# Side-chain edits to a nanobody designed against Pyrobaculum aerophilum MoaC

The target is the probable cyclic pyranopterin monophosphate synthase (MoaC) from Pyrobaculum aerophilum.

Target sequence: MIVDISKKPDVFRYARASANADVKKCNTAVAAKAATVASRYLPFLHPLPLSATAWCKDGKFYVEGIAHWQTGVEMDVLFGVLVGLLGSGAVKIENLRVEIKQKQTTPPIIENVNTSEAPITREGDLVASAYGRMKVVNLDIVKNPVEKGHPIYAAQTAAALNAKRLCELLGGPCPSVQHFKIEIITSDSVEVRTFIKARDITPAPEALFSAGVALLTIWDMIKKYEKDENGQYPYTYISELHLD

Starting nanobody (numbered sequentially, not by an antibody scheme): EVQLVESGGGLVQPGGSLTLSCAASGFTFSEYDLAWYRQAPGKKRELVAGIYSGGSTLYMDSVKGRFTISRDNAKNSVYLQMNSLRAEDTAVYYCARDSGYDEYFDYWGQGTLVTVSS

In silico complex, binder last:
Amino acid sequence: MIVDISKKPDVFRYARASANADVKKCNTAVAAKAATVASRYLPFLHPLPLSATAWCKDGKFYVEGIAHWQTGVEMDVLFGVLVGLLGSGAVKIENLRVEIKQKQTTPPIIENVNTSEAPITREGDLVASAYGRMKVVNLDIVKNPVEKGHPIYAAQTAAALNAKRLCELLGGPCPSVQHFKIEIITSDSVEVRTFIKARDITPAPEALFSAGVALLTIWDMIKKYEKDENGQYPYTYISELHLD
Amino acid sequence: EVQLVESGGGLVQPGGSLTLSCAASGFTFSEYDLAWYRQAPGKKRELVAGIYSGGSTLYMDSVKGRFTISRDNAKNSVYLQMNSLRAEDTAVYYCARDSGYDEYFDYWGQGTLVTVSS
Repeated sequence: MIVDISKKPDVFRYARASANADVKKCNTAVAAKAATVASRYLPFLHPLPLSATAWCKDGKFYVEGIAHWQTGVEMDVLFGVLVGLLGSGAVKIENLRVEIKQKQTTPPIIENVNTSEAPITREGDLVASAYGRMKVVNLDIVKNPVEKGHPIYAAQTAAALNAKRLCELLGGPCPSVQHFKIEIITSDSVEVRTFIKARDITPAPEALFSAGVALLTIWDMIKKYEKDENGQYPYTYISELHLD
Repeated sequence: EVQLVESGGGLVQPGGSLTLSCAASGFTFSEYDLAWYRQAPGKKRELVAGIYSGGSTLYMDSVKGRFTISRDNAKNSVYLQMNSLRAEDTAVYYCARDSGYDEYFDYWGQGTLVTVSS
């Protein structure tokens, strides 16, 4: 279910997300673009007119966004960080998190900066596997239906669909997917493993993307229960996301 | 002014029962989701049970089958019936209201202490 927001007022919504990754050049153009279209990929997000800015500094990749709208922007900027890092050639991503989210009655001051691009390599094996782990406060909610649906089943579906869609965001040739498998388990955290076979070019970025989408879909579906009284996520984040 | 006032806490023996109440005021109660949270000493605040405005419920695995959340829209109240209490249920219990806009619990009561010991 996409939650009914028909009665919510427009206010200025701000969020900043970040992750650690070791990349040679940052693809901030892809990150900013991806954030603006995140609702096309994360199935329970409401569309909104997002302005987004991305940058990297000291081994961290950042996306921030604003909208004057009915819904918050934290999931959109998290998606922007994920796609931006994949567009930067990352094979290991750590601590993908919301640094801050805010709402206010006046426009926040942000600077829209110039974008940069980095080439995306498609060299590698035609079989790829990825692993991801997300820290959550409320593991039991992940195992049970919530208002939006069942978090695990929704994540499996979103990941499978998105395994074929990363190239829409990155450009260039798309792998011809021959097989996709996902496993989601709940231990002391939410763990995901994806496996992809492709005919023609490496699906390594797609393995990472589908794992990240699975975790972000779960996060979005349970976020009501993960936020503290100030609407922040002090304990919820994707701690690791990497190729096997 | 939004207010949530918990009551019904106390000392109870293991295996005993207790009913917590939360009286709400300052908002249209029937339109909001409500939840019970708890916080044991030295631990993070954790969800116990939730009830949607439509009446559907959810429970954490640790309390499923022992606790029942309910609401009475005519009395602007939410309840937590706690049965088969265990020592690990000892905590301050908080009533919380969904923001209605931003999908988080933005209003909290002062809490009521439940102590389960022999």

The structures and binding outcomes described here are all computed predictions, not measurements.

## Round 1: G50A+S99L

G50A in CDR2 and S99L in CDR3 are together predicted to leave binding essentially unchanged. Neither original residue has a persistent contact with the target, and their more hydrophobic replacements only graze it, Ala50 at target Tyr225 and Leu99 at target Lys103. Nearby, binder Asp102 exchanges its salt bridges to target Arg13 and Lys103 for one to Lys148, so gains and losses may cancel. The starting design remains the running best.

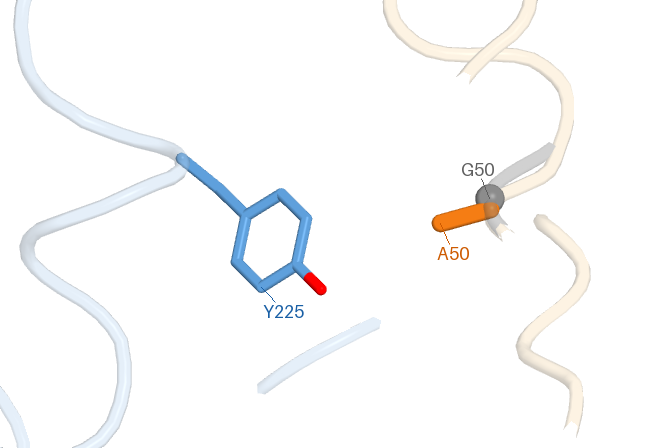
G50A beside target Tyr225, with the old side chain in gray, the new one in orange and target residues in blue. Throughout, dashed lines are the polar contacts of just the one model drawn; a bond that most other predictions lack is treated as absent in the text.

## Round 2: G50A+G100P

Pairing G50A with the CDR3 edit G100P is predicted to boost binding. Ala50 again only brushes target Tyr225. Gly100 has no lasting contact, whereas Pro100 forms a backbone hydrogen bond to target Lys8. Binder Tyr101 gives up Lys8, bonding through its backbone to target Arg13 and resting against target Lys103.

Proline restricts the backbone and may steady the loop, although this round does not separate the two edits. Both are carried forward.

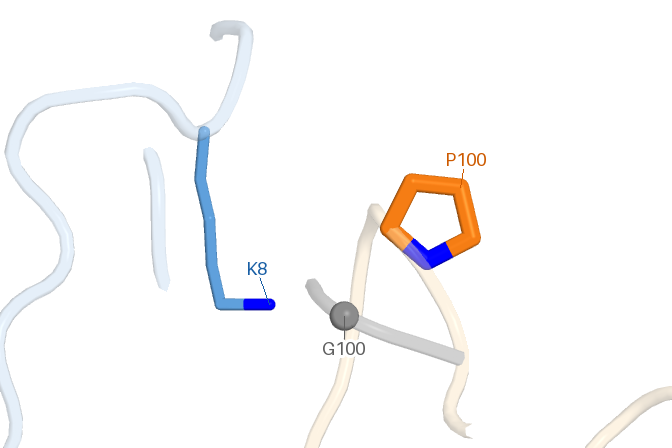
G100P shown with target Lys8.

## Round 3: E103N

With E103N in CDR3, the nanobody is predicted to bind more weakly than the running best. Binder Glu103 forms salt bridges with target Lys148 and Lys223. The shorter, neutral Asn103 keeps the backbone hydrogen bond to target Lys227 and adds a hydrogen bond to Lys224, but loses the bridges. A neutral polar group appears to be a poor substitute for a negative charge among these lysines, and Glu103 is retained.

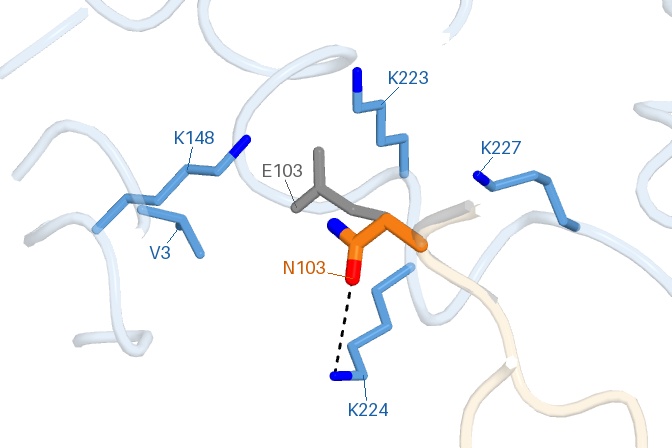
E103N among target Lys148, Lys223, Lys224 and Lys227.

## Round 4: P100Y

P100Y makes no appreciable difference to predicted binding. Tyr100 lacks the proline's backbone hydrogen bond to target Lys8 and only skims Lys7. However, binder Tyr101 moves its backbone bond from target Arg13 back to Lys8, and binder Asp102 regains salt bridges to target Arg13 and Lys103. This part of CDR3 seems to have alternative arrangements of similar merit. The running best keeps Pro100.

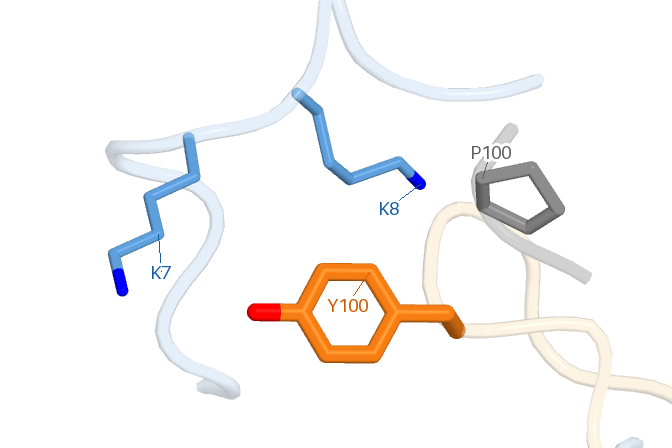
P100Y shown with target Lys7 and Lys8.

## Round 5: D98E

The CDR3 edit D98E is predicted to boost binding. Binder Asp98 already forms a salt bridge with target Lys224, and Glu98 preserves it while also lying against the lysine. The extra methylene probably lets the same charge reach its partner with a closer fit. Glu98 joins the running best.

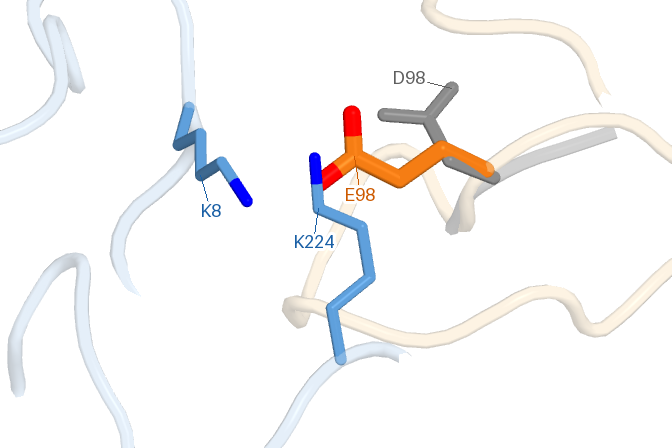
D98E shown with target Lys8 and Lys224.

## Round 6: S56N+E98D

Combining S56N in CDR2 with the reversion E98D is predicted to diminish binding. Binder position 56 makes no regular contact as either serine or asparagine. Asp98 keeps the salt bridge to target Lys224 but not the close packing. Binder Glu31 also loses a salt bridge to target Lys7, and binder Tyr101 parts from target Val11. Given round 5, the reversion is the likelier cause, and neither edit is kept.

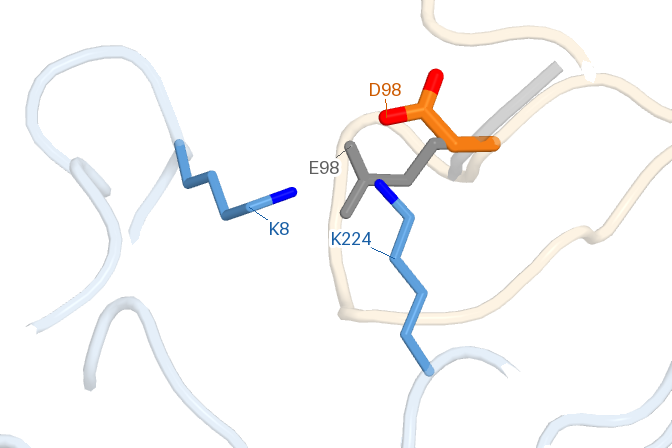
E98D shown with target Lys8 and Lys224.

## Round 7: A50G+M60A+E98D

A design carrying A50G, M60A and E98D is predicted to bind about as tightly as the running best. Gly50 gives up the alanine's contact with target Tyr225, and Asp98 retains only the salt bridge to target Lys224. In the framework, Met60 touches target Asp140 and Ile141, while Ala60 reaches only Asp140.

New framework contacts may offset these losses. Binder Tyr37 hydrogen-bonds to the backbone of target Tyr225, binder Lys44 meets target Val137, and the backbone of binder Leu47 bonds to target Asn138. The running best is unchanged.

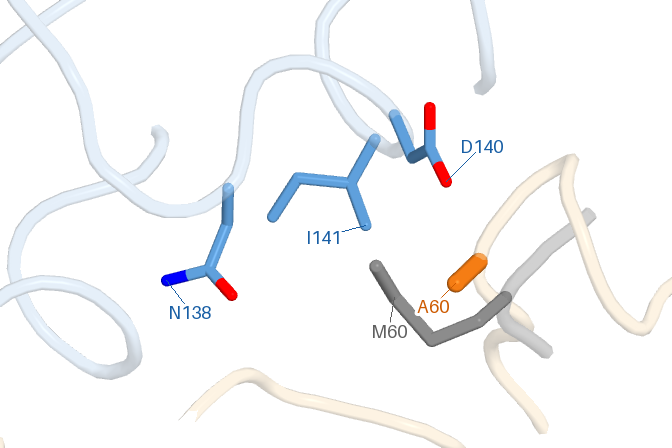
M60A shown with target Asn138, Asp140 and Ile141.

## Round 8: S53H+E98D

S53H in CDR2, together with E98D, yields a nanobody predicted to bind more weakly. Ser53 has no stable contact, and His53 makes only a glancing one with target Glu147. Here Asp98 keeps both the salt bridge and the packing at target Lys224, so the contacts do not explain the decline, though it agrees with the earlier preference for glutamate. Both edits are dropped.

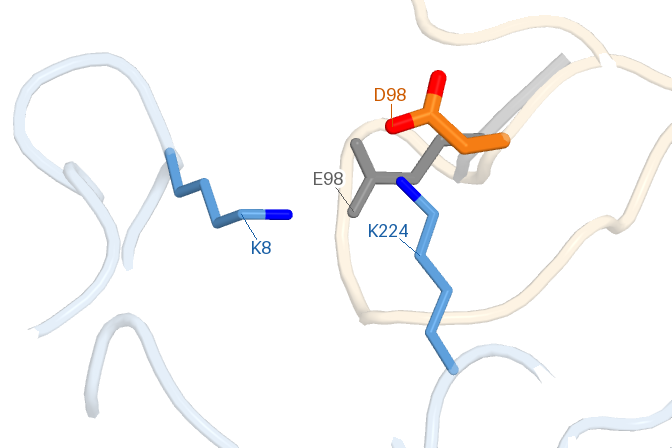
E98D alongside target Lys8 and Lys224.

## Round 9: E103Y

E103Y is predicted to diminish binding. Binder Tyr103 preserves the backbone bond to target Lys227 and lays its ring against target Val3, Ile5 and Lys8, but the salt bridges to Lys148 and Lys223 disappear. Framework contacts shift too, with binder Met60 leaving target Ile141. As with asparagine, the new contacts apparently fail to repay the lost charge, and Glu103 stays.

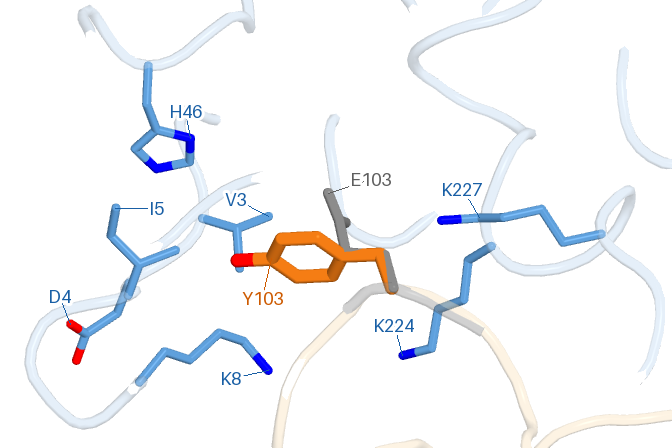
E103Y with target residues including Val3, Ile5, Lys8 and Lys227.

## Round 10: E98D+E103Y

When E98D accompanies E103Y, the nanobody is predicted to bind far more weakly than the running best. Tyr103 now sits against target Val3, Lys148, Lys223 and Lys224, with no charge to offer the lysines. Asp98 still bridges to target Lys224 but loses its snug fit. Each residue is disfavored on its own, and the large drop plausibly reflects a combined disturbance of the same basic patch. Neither is adopted.

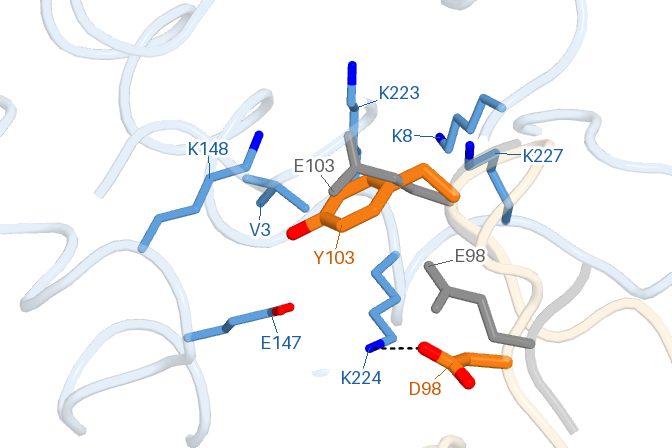
E98D+E103Y with target residues including Val3, Lys148, Lys223 and Lys224.

## Round 11: S56W+Y107S

S56W in CDR2 and Y107S in CDR3 are jointly predicted to boost binding. Where Ser56 has no sustained contact, Trp56 spreads across target Pro145, Val146 and Glu147. Its broad indole ring suits the nonpolar surface that proline and valine give this loop. Binder position 107 has no consistent contact before or after, so the tryptophan is the more plausible contributor, but it is not tested alone. Both edits enter the running best.

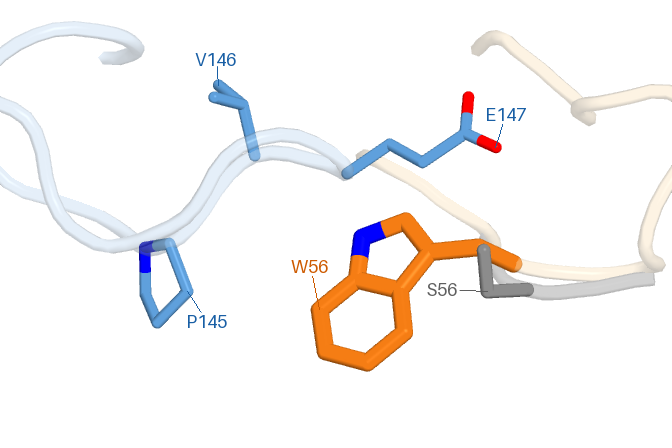
S56W shown with target Pro145, Val146 and Glu147.

## Round 12: Y104L

The CDR3 variant Y104L is predicted to bind more weakly. Binder Tyr104 lies along target Lys227, Glu229, Asn230 and Gly231, whereas Leu104 covers only Lys227 and Glu229. Farther away, binder Trp56 loses touch with target Glu147, and binder Leu58 with target Val146. The long, flat ring probably covers the Lys227 loop better than a branched aliphatic group can. Tyr104 is retained.

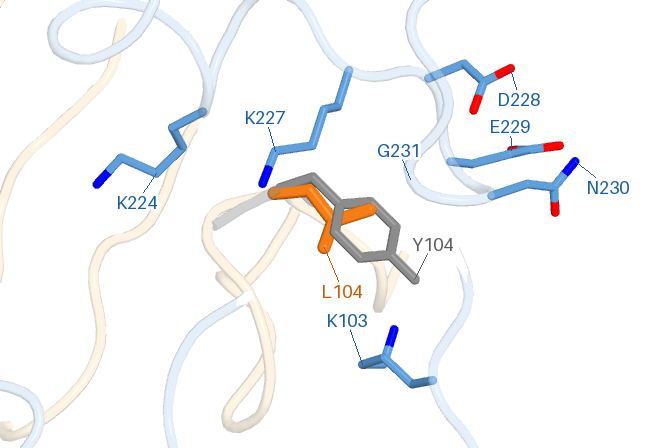
Y104L with target residues including Lys227, Glu229, Asn230 and Gly231.

## Round 13: Y32H+E98D+S99T

Y32H in CDR1, with E98D and S99T in CDR3, is predicted to diminish binding. Binder positions 32 and 99 have no lasting target contact in either form, and Asp98 keeps the same kinds of interaction with target Lys224 as Glu98. Binder Leu58 loses contact with target Val146, but the contacts otherwise explain little. The shorter acid may again contribute, and none of the edits is kept.

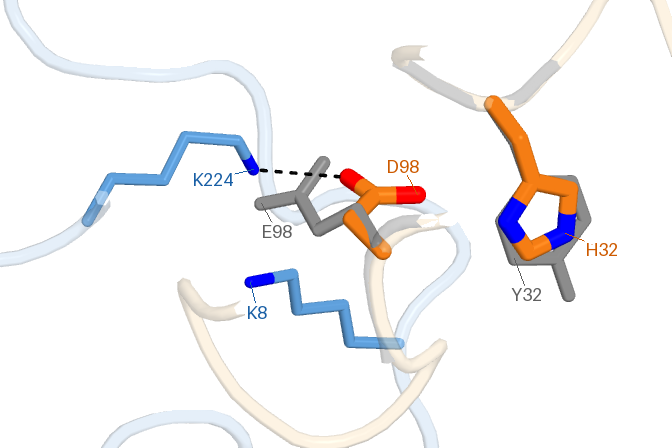
Y32H+E98D shown with target Lys8 and Lys224.

## Round 14: G54S

With G54S in CDR2, the nanobody is predicted to bind more tightly. Gly54 makes no persistent contact, while Ser54 hydrogen-bonds to target Glu147, which also touches binder Tyr52 and Trp56. A small hydroxyl donor is a natural partner for a carboxylate, and it seems to add this bond without disturbing its neighbors. Ser54 is carried forward.

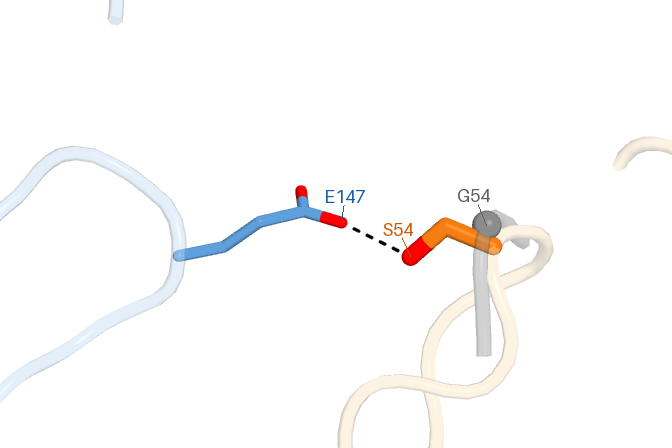
G54S shown with target Glu147.

## Round 15: P100D

Predicted binding holds level with P100D. In the running best, Pro100 now only brushes target Lys8 and Pro9, and Asp100 does the same, forming no salt bridge despite its charge. Binder Glu98 loses its packing against target Lys224 without evident cost, a caution against treating that contact as the whole explanation for round 5. Pro100 stays.

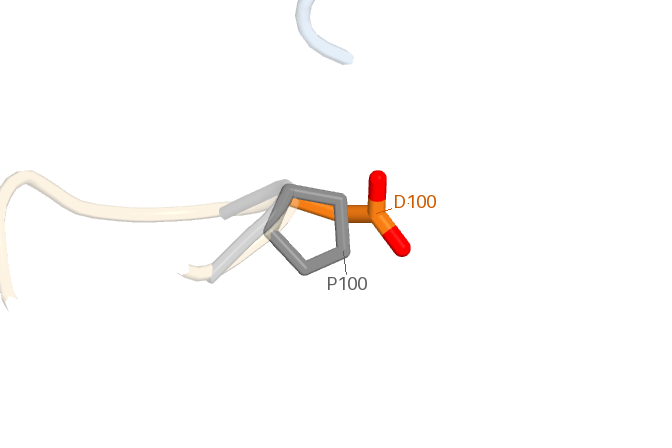
P100D, with no target residue near enough to be drawn.

## Round 16: Y32N+S54G+E98D

Y32N plus the reversions S54G and E98D is predicted to diminish binding. Asn32 in CDR1, like the tyrosine, has no regular target contact. Gly54 forfeits the hydrogen bond to target Glu147, while Asp98 still bridges to and lies against target Lys224. Each reversion undoes an individually favorable edit, so both may contribute. The running best stands.

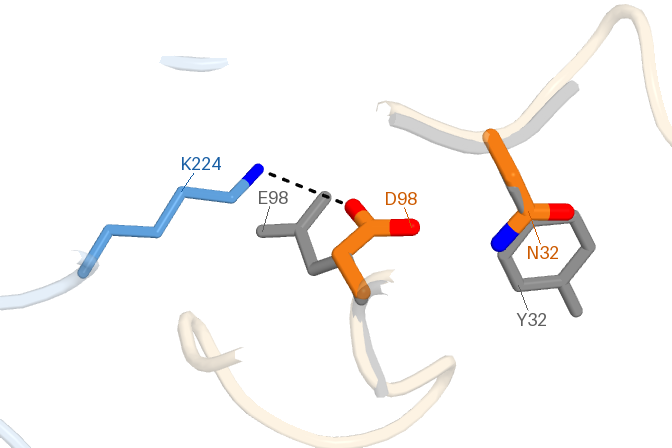
Y32N+E98D shown with target Lys224.

## Final design: G50A+G54S+S56W+D98E+G100P+Y107S

The best design overall is the one from round 14. It is predicted to bind far more tightly than the starting nanobody, and its interface is modelled with confidence.

Final sequence: EVQLVESGGGLVQPGGSLTLSCAASGFTFSEYDLAWYRQAPGKKRELVAAIYSSGWTLYMDSVKGRFTISRDNAKNSVYLQMNSLRAEDTAVYYCARESPYDEYFDSWGQGTLVTVSS

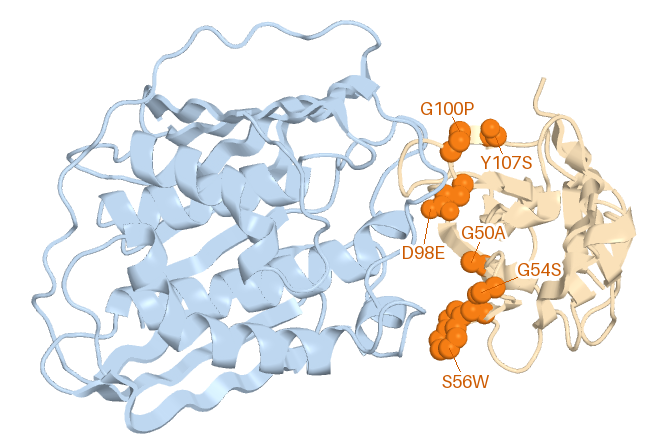
The final complex, with the target in pale blue, the binder in pale orange and side chains that differ from the start as orange spheres.

## What the predictions favor against this target

The predictions favor acidic binder residues facing the target's Lys148, Lys223 and Lys224. Binder position 103 does best as glutamate, with both neutral replacements faring worse. At position 98, glutamate is preferred to aspartate, and every reversion accompanies weaker predicted binding except in round 7, where new framework contacts may compensate.

Around these charges, the models favor broad aromatic surfaces and a small hydrogen-bond donor. Binder Tyr104 covers the target loop from Lys227 to Gly231, and Ser54 bonds to target Glu147. Trp56, introduced together with Ser107, covers target Pro145 to Glu147. Binder Leu47, Ala50, Tyr52, Leu58 and Phe105 form a largely hydrophobic surround for target Tyr225, although of these only position 50 is varied.

Binder position 100 is tolerant, with proline, tyrosine and aspartate performing alike, and edits at positions 32, 53 and 99 add little or no direct contact. The changes that the predictions argue against are removing the charge at 103, shortening the acid at 98, and especially doing both, as well as trading the ring at 104 for leucine or giving up the hydroxyl at 54.